The target is a flagellar protein from Shouchella.

Target sequence: MAELANCQKCGAVFVKNIHSICRSCHEEEERCFQKVNQFLRKRENRSATKQEVVDGTGVSYDMVQTLIRKGRLQLRHFPNLYNICERCKQRTKEPWICHSCREEMKRDLANSEQQSKPAKRIDGEQRSSYRLQETLHKKNE

Starting nanobody, numbered sequentially along the chain: QLQLVESGGGLVQAGGSMRLSCAASRNTAYMSMGWHRQAPGKQRELVAKILITLTEYADSVKGRFTISRDNTKNTVYLQMNSLKVEDTAVYYCAAVDFLESEEYWGQGTQVTVSS

This is the structural model for those sequences.
Amino acid sequence: MAELANCQKCGAVFVKNIHSICRSCHEEEERCFQKVNQFLRKRENRSATKQEVVDGTGVSYDMVQTLIRKGRLQLRHFPNLYNICERCKQRTKEPWICHSCREEMKRDLANSEQQSKPAKRIDGEQRSSYRLQETLHKKNE
Amino acid sequence: QLQLVESGGGLVQAGGSMRLSCAASRNTAYMSMGWHRQAPGKQRELVAKILITLTEYADSVKGRFTISRDNTKNTVYLQMNSLKVEDTAVYYCAAVDFLESEEYWGQGTQVTVSS
């Protein structure tokens, strides 16, 4: 059955698809992507900052950030384009958190699951791991 | 995978208060949880988000809205005080699973602030 949703960009009701935005907004995103991509393909623009991309293409700052967040640009090719890690706030080429923060969270989760009882706190974690530990313990019983 | 269900929306007079809840179908303790809103004809915007104990708020709601979470119930809350007509929107709960690099959204709950 078709599922209805509201477009994240314009609010219009549309039949939900893989894009989370309506056709019209998706087409605009594609047009903006093409402008940004063409700009960055030029060697003299490879080192552009986000603001320089905005200035050179006329694509809004928010749209450029959207394209970066969605992974439409291969950030490893562009030294001055990056995301900000949600955990440590350092620059990263990853979408949400940098590689080291991701590995720390994996380790903390693995340690919490290995301990079937609440014996210790994972360093750097707040109270959230208590409930994960208790849930896993209950399931194992 | 992860289902998010918002509740608590409705009609409220300007100056009033309202609390939204977002129940998750599984453990979200390691995820960034947040609230976004979308007013008619506008883009969806971040209202508040929480990662572990770190909170962020849109400038337009600072001092009036408070995000919190109860990991024992897999639930995140948005306490909205001193509501303005401009706060009228559909409010969506969102989660980002950093380990799987996945983003999840609820279906939204309508908040209408009348003068």

All structures and binding outcomes here are computed predictions, and none has been tested by experiment.

## Trial 1: position 56

Against the starting design, our first reference, Glu56→Trp likely ties on predicted binding. In the binder's CDR2, Glu56 sits near the like-charged target Glu86. Tryptophan removes that pairing but finds no steady contact, and the pose shifts. The reference stays.

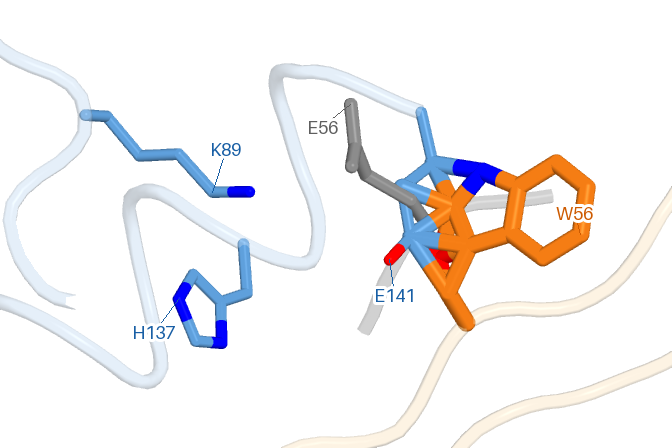
Glu56→Trp, with the old side chain in gray, the new in orange, and target Lys89, His137 and Glu141 in blue. Only one of the repeated predictions is pictured each time, with dashes for its possible hydrogen bonds; the discussion ignores those that don't recur across predictions.

## Trial 2: position 98

Phe98→Val gives a gain in predicted affinity and is carried forward. This CDR3 residue still packs against target Glu86, Trp96, Ile97 and Met105, and keeps its backbone hydrogen bond to target Arg102. The smaller side chain may let the binder settle better: in the shifted pose, its Ser32, Leu54 and Leu99 gain contacts with target Glu86, Arg87 and Arg102, respectively.

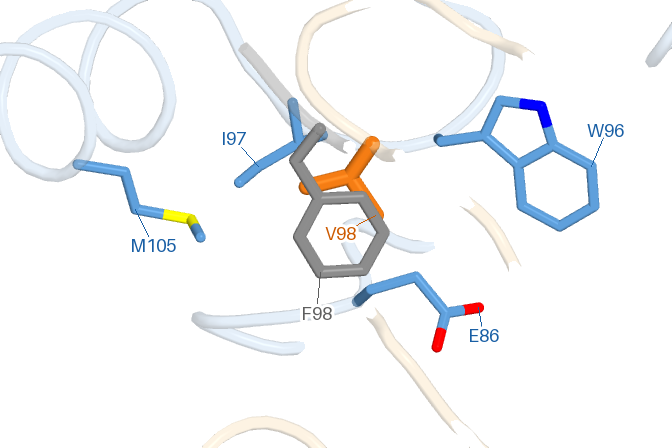
Phe98→Val with target Glu86, Trp96, Ile97 and Met105.

## Trial 3: positions 53, 56 and 98

Following Thr53→His, Glu56→Gln and Val98→Ile, predicted affinity decreases sharply. Position 53 has no steady contact before or after. Gln56 loses the salt bridge that Glu56 now makes with target Lys89, and both Ile98 and binder Ser32 lose hold of target Glu86. Any of these losses could contribute.

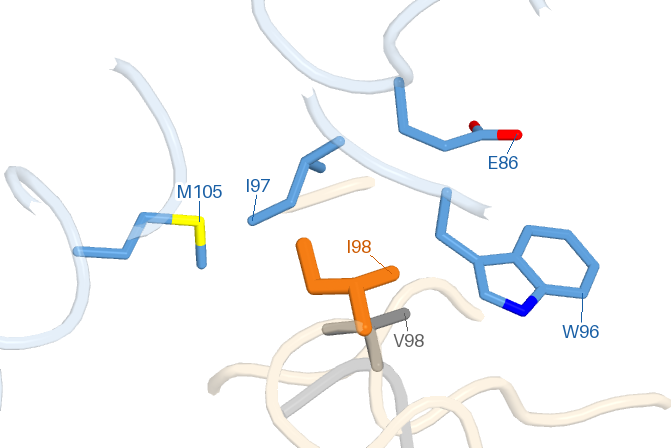
Val98→Ile with target Glu86, Trp96, Ile97 and Met105.

## Trial 4: position 54

For Leu54→Glu, the predicted effect on binding is neutral, so leucine stays. Packing against target Arg87 gives way to glancing contacts with target Glu86, Arg87 and Lys89, and the shifted pose brings binder Lys49 near the like-charged target Arg69. Attraction between glutamate and its basic neighbors may offset these costs.

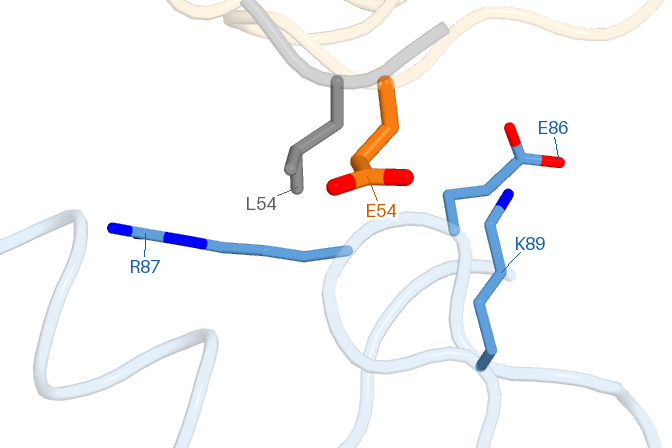
Leu54→Glu with target Glu86, Arg87 and Lys89.

## Trial 5: positions 52, 56 and 99

The variant with Ile52→Leu, Glu56→Asp and Leu99→Ile comes out ahead in predicted affinity and becomes the reference. Leu52 gains packing against target Arg87, and Ile99 adds target Met105 to its contacts with Arg102 and Lys106. This may outweigh the loss of the salt bridge to target Lys89 and of hydrogen bonds from binder Arg44 and Val98, though no single replacement can be credited.

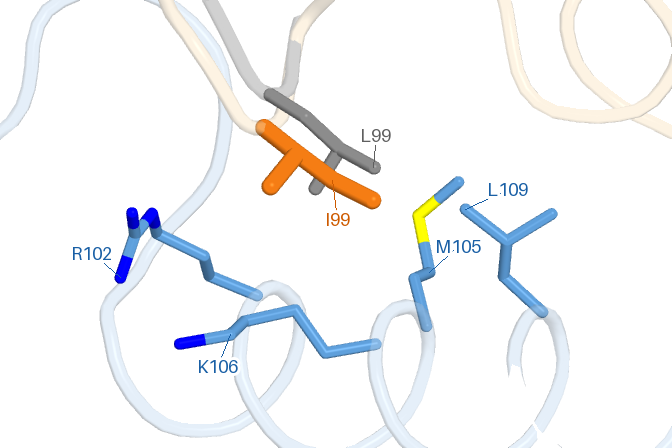
Leu99→Ile with target Arg102, Met105, Lys106 and Leu109.

## Trial 6: positions 99, 100 and 101

Together, Ile99→Gln, Glu100→Tyr and Ser101→Val are predicted to lose heavily on binding. In the reference, Ile99 rests against a target helix, while the other two only graze the target. Making position 99 polar is a plausible cause, but the variant has no reliable pose to inspect.

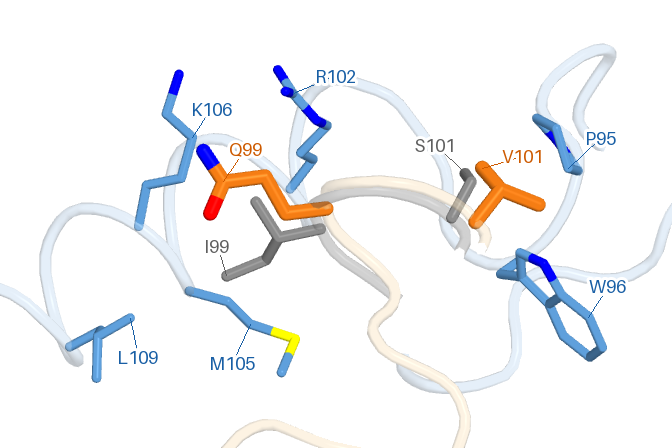
Ile99→Gln and Ser101→Val laid onto the reference pose, with target Pro95, Trp96, Arg102, Met105 and Lys106.

## Trial 7: positions 49, 98 and 101

Lys49→Leu, Val98→Tyr and Ser101→Lys give a large loss in predicted affinity. Leucine cannot keep Lys49's salt bridge to target Glu86, and tyrosine adds bulk where valine meets target Trp96, Ile97 and Met105. Both explanations are tentative, since the variant cannot be placed with confidence.

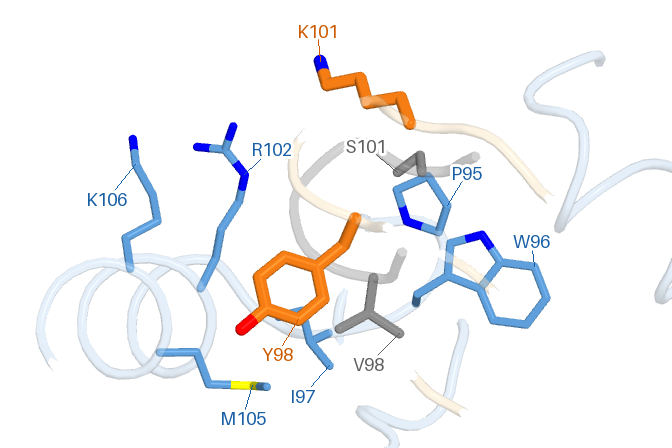
Val98→Tyr and Ser101→Lys laid onto the reference pose, with target Pro95, Trp96, Ile97 and Met105.

## Trial 8: positions 96, 98 and 101

After Val96→Tyr, Val98→Trp and Ser101→Gly, modelled affinity falls steeply. Binder Tyr96 still meets target Trp96, but Trp98 leaves that ring and extends along the target helix toward Leu109, while Gly101 has no steady partner. The larger rings may displace the binder, whose Tyr30 loses packing and whose Ile99 loses its backbone hydrogen bond.

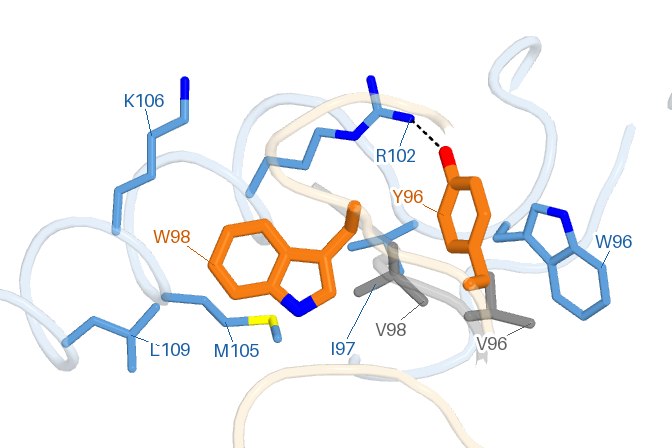
Val98→Trp and Val96→Tyr with target Trp96, Ile97, Met105 and Leu109.

## Trial 9: position 99

For Ile99→Asp, the binding prediction is strongly unfavorable, and no dependable pose emerges. An acid might seem suited to target Arg102 and Lys106, but their long side chains also offer nonpolar surface. With target Met105, they apparently form a patch that prefers a hydrophobic partner.

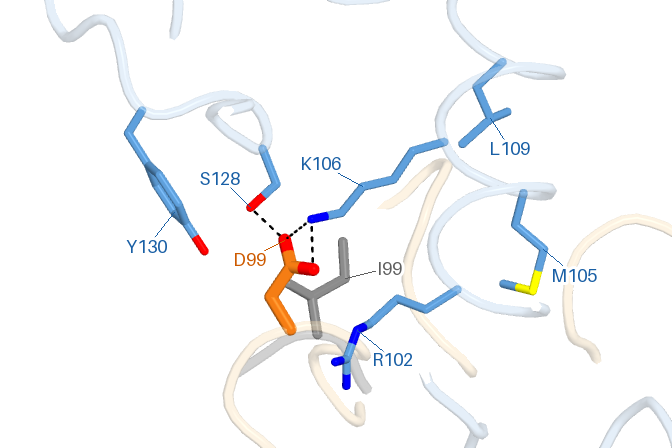
Ile99→Asp with target Arg102, Met105, Lys106 and Leu109.

## Trial 10: position 98

The Val98→Tyr variant comes out behind the reference in computed affinity. Tyrosine keeps valine's partners and hydrogen-bonds to target Glu86, and the binder's framework gains hydrogen bonds too. However, the pose shifts, separating binder Tyr30 from target Met105 and breaking binder Ser32's bond to Glu86. As with phenylalanine, a ring here seems to compromise the surrounding fit.

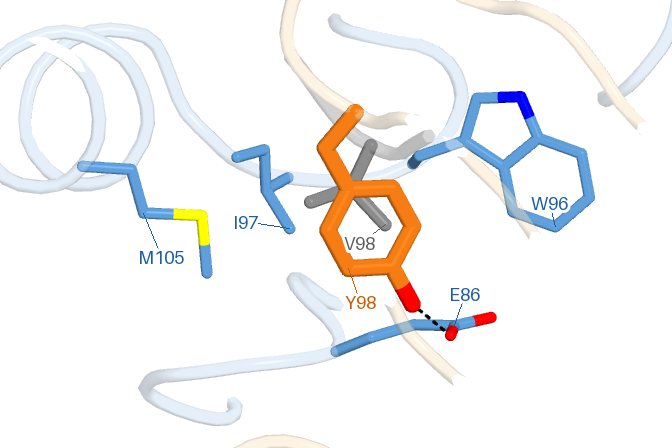
Val98→Tyr with target Glu86, Trp96, Ile97 and Met105.

## Trial 11: positions 49, 96 and 98

Against the reference, Lys49→Tyr, Val96→Leu and Val98→Leu are expected to lose on binding by a wide margin. Tyrosine removes the charge paired with target Glu86, and the longer leucines may crowd target Trp96. With no trustworthy pose, these remain inferences from the old contacts.

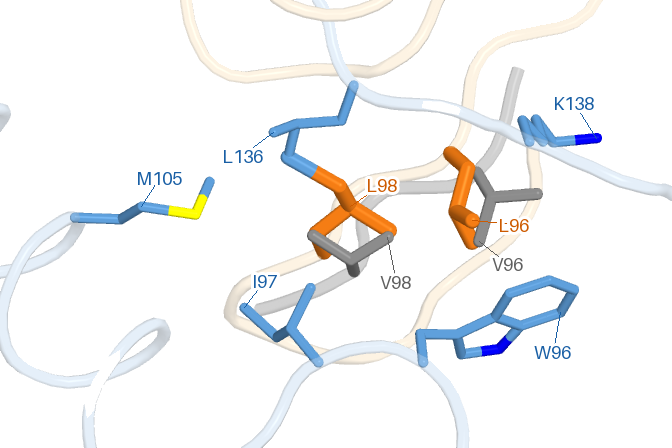
Val98→Leu and Val96→Leu with target Trp96, Ile97 and Met105.

## Trial 12: positions 30, 49 and 101

Tyr30→Arg, Lys49→Pro and Ser101→Asn bring a large loss in modelled affinity. Tyr30 in CDR1 covers target Met105, Asp108 and Leu109, whereas arginine reaches only Leu109. Proline gives up the salt bridge to target Glu86, and the pose moves. Asn101 gains packing against target Pro95 and Trp96, apparently too little to compensate.

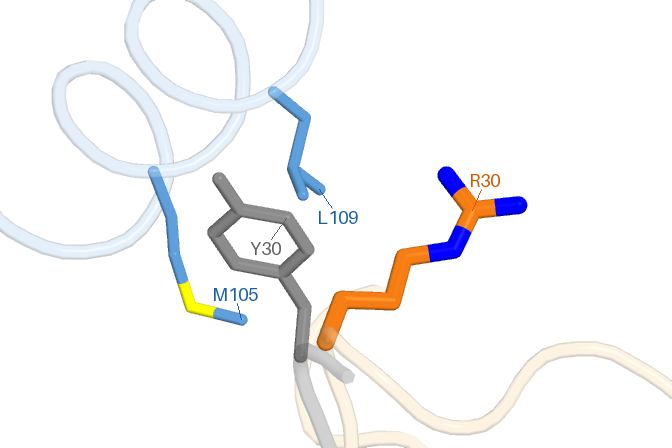
Tyr30→Arg with target Met105 and Leu109, the old binder laid onto the new pose.

## Trial 13: position 32

Following Ser32→Leu, predicted affinity increases, and this variant becomes the reference. The CDR1 serine's hydrogen bond to target Glu86 is exchanged for packing against both Glu86 and Trp96. Binder Gln38 and Arg44 also regain hydrogen bonds to the target backbone at Cys7 and Gln8. Covering nonpolar surface here seems worth more than the small polar contact.

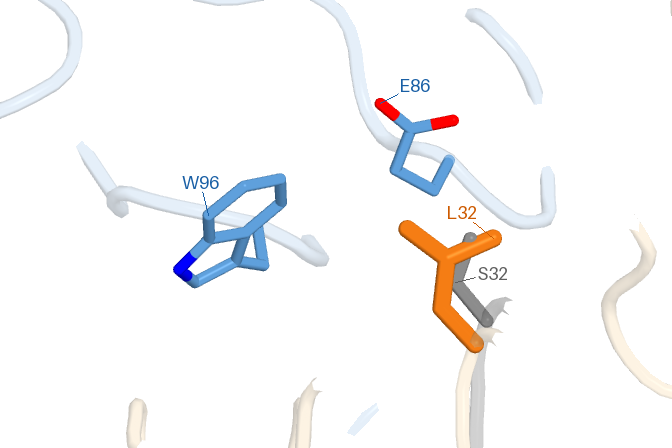
Ser32→Leu with target Glu86 and Trp96.

## Trial 14: positions 51, 52 and 103

For Leu51→Trp, Leu52→Gln and Glu103→Ile, the computed effect on binding is very unfavorable. Trp51 keeps target Arg87 but trades Glu86 for Met105, Gln52 loses a faint contact, and Ile103 still meets target Trp96. The pose shifts, perhaps to fit the bulky tryptophan, and binder Tyr30 loses much of its contact with the target helix.

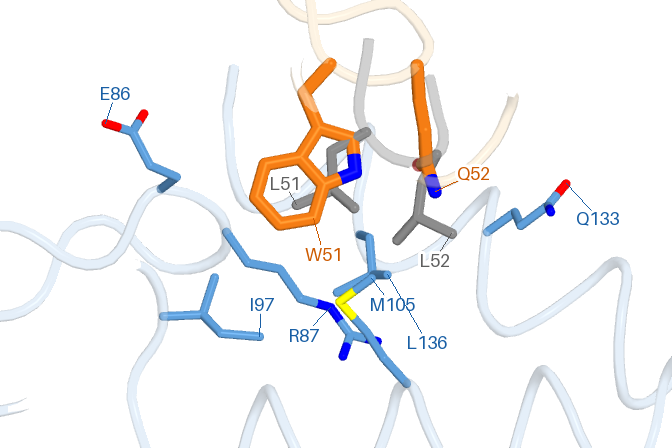
Leu51→Trp and Leu52→Gln with target Glu86, Arg87, Ile97 and Met105.

## Trial 15: positions 26, 51 and 101

The variant with Arg26→Gln, Leu51→Glu and Ser101→Ala comes out far behind in predicted affinity. Positions 26 and 101 make little or no contact either way. Suspicion therefore falls on Glu51, which loosens the packing against target Glu86 and Arg87 and puts one acid near another. In the altered pose, binder Tyr30 also loses target Asp108 and Ser112.

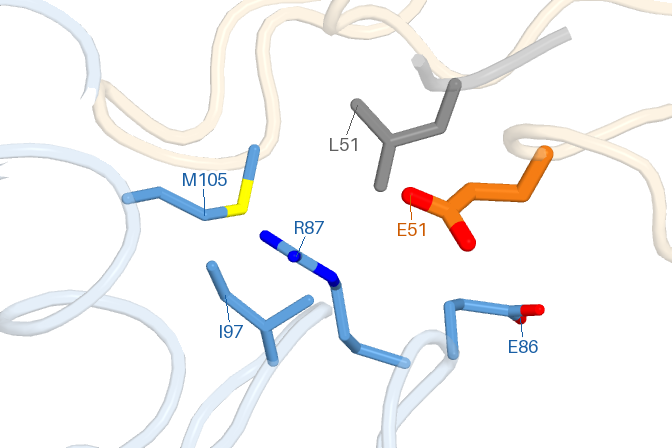
Leu51→Glu with target Glu86, Arg87, Ile97 and Met105.

## Trial 16: position 30

Against the reference, Tyr30→Gln is predicted to lose on binding. Glutamine keeps target Met105 and Leu109 but not Asp108 or Ser112, suggesting that the broad ring covers this helix better. The binder's framework also loses contacts with target residues 7 to 9, although its Arg44 forms a different hydrogen bond there.

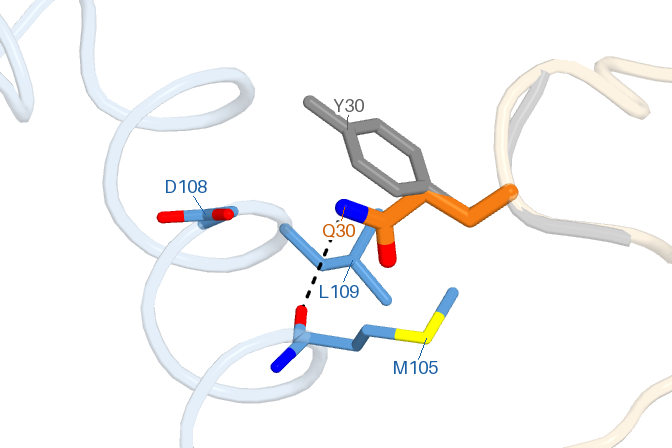
Tyr30→Gln with target Met105, Asp108 and Leu109, the old binder laid onto the new pose.

## Trial 17: position 54

Leu54→Trp gives a loss in expected affinity. Tryptophan lies against target Lys89 instead of Arg87, and binder Ile99 loses its packing with target Arg102. Since glutamate is tolerated here, bulk is a likelier problem than the absence of leucine.

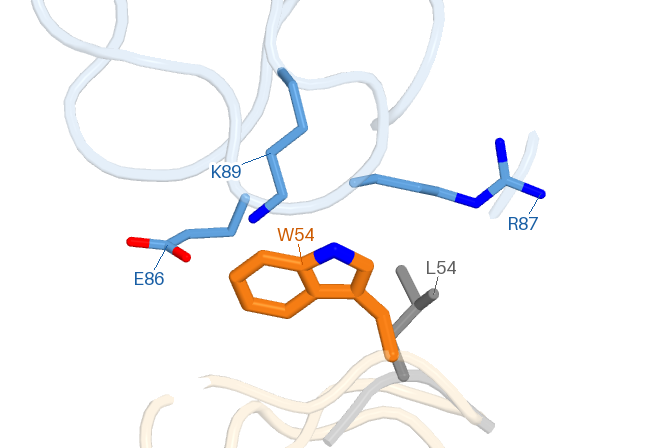
Leu54→Trp with target Glu86, Arg87 and Lys89.

## Trial 18: positions 32, 54 and 96

With Leu32→Lys, Leu54→Asp and Val96→Lys, computed affinity drops greatly, and the pose is uncertain. Binder Leu32 and Val96 both cover target Trp96, so lysines there would probably bury charge against a nonpolar surface. Asp54 may also give up packing with target Arg87, but the effects cannot be separated.

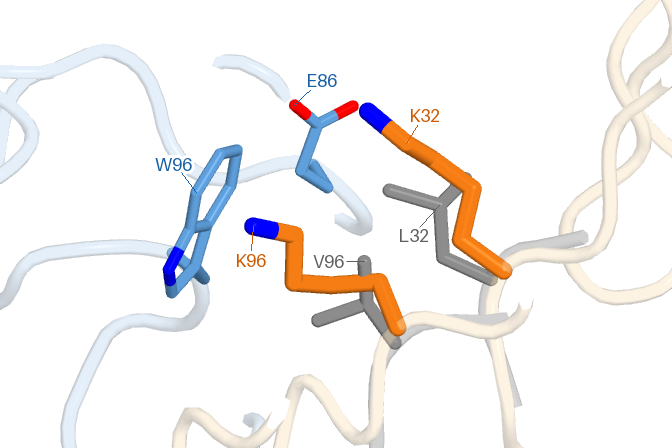
Leu32→Lys and Val96→Lys with target Glu86 and Trp96.

## What this target wants

The best design is the variant from trial 13, carrying Ser32→Leu, Ile52→Leu, Glu56→Asp, Phe98→Val and Leu99→Ile. Its predicted binding is far better than that of the start, and its interface is modelled with confidence.

Final sequence: QLQLVESGGGLVQAGGSMRLSCAASRNTAYMLMGWHRQAPGKQRELVAKILLTLTDYADSVKGRFTISRDNTKNTVYLQMNSLKVEDTAVYYCAAVDVIESEEYWGQGTQVTVSS

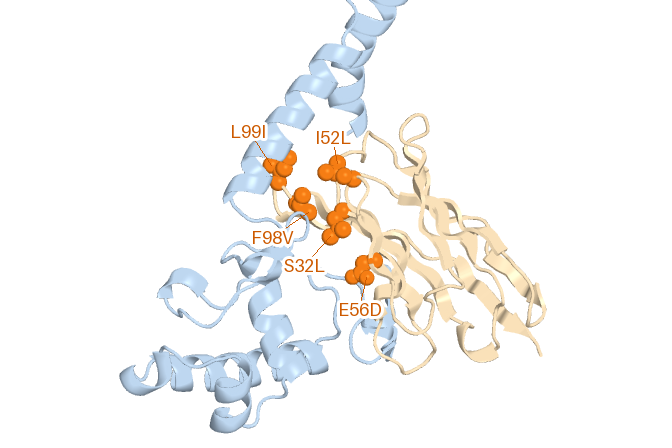
The final complex, with the target in pale blue, the binder in pale orange and side chains that differ from the start as orange spheres.

The predictions favor a center of compact hydrophobic side chains. Binder Leu32, Val96 and Val98 gather around target Trp96, flanked by binder Glu103. Ile99 and the aromatic Tyr30 cover the target helix from Arg102 to Ser112. Single replacements support the choices at positions 30, 32, 98 and 99 most directly.

Around this center, the favored design pairs Lys49 with target Glu86 and lays Leu51 and Leu54 against target Arg87. The evidence for positions 49, 51 and 96 comes only from combined replacements, while positions 54 and 56 tolerate some change. Framework Gln38, Gln43, Arg44 and Trp105 meet target residues 7 to 9, but their importance is untested.

The predictions argue against aromatic bulk at binder positions 54 and 98, an acid at 99 and giving up the ring at 30. Less directly, they also disfavor charge at 32, 51 or 96 and removal of the lysine at 49. They tend to reward side chains that fit while preserving their neighbors' contacts.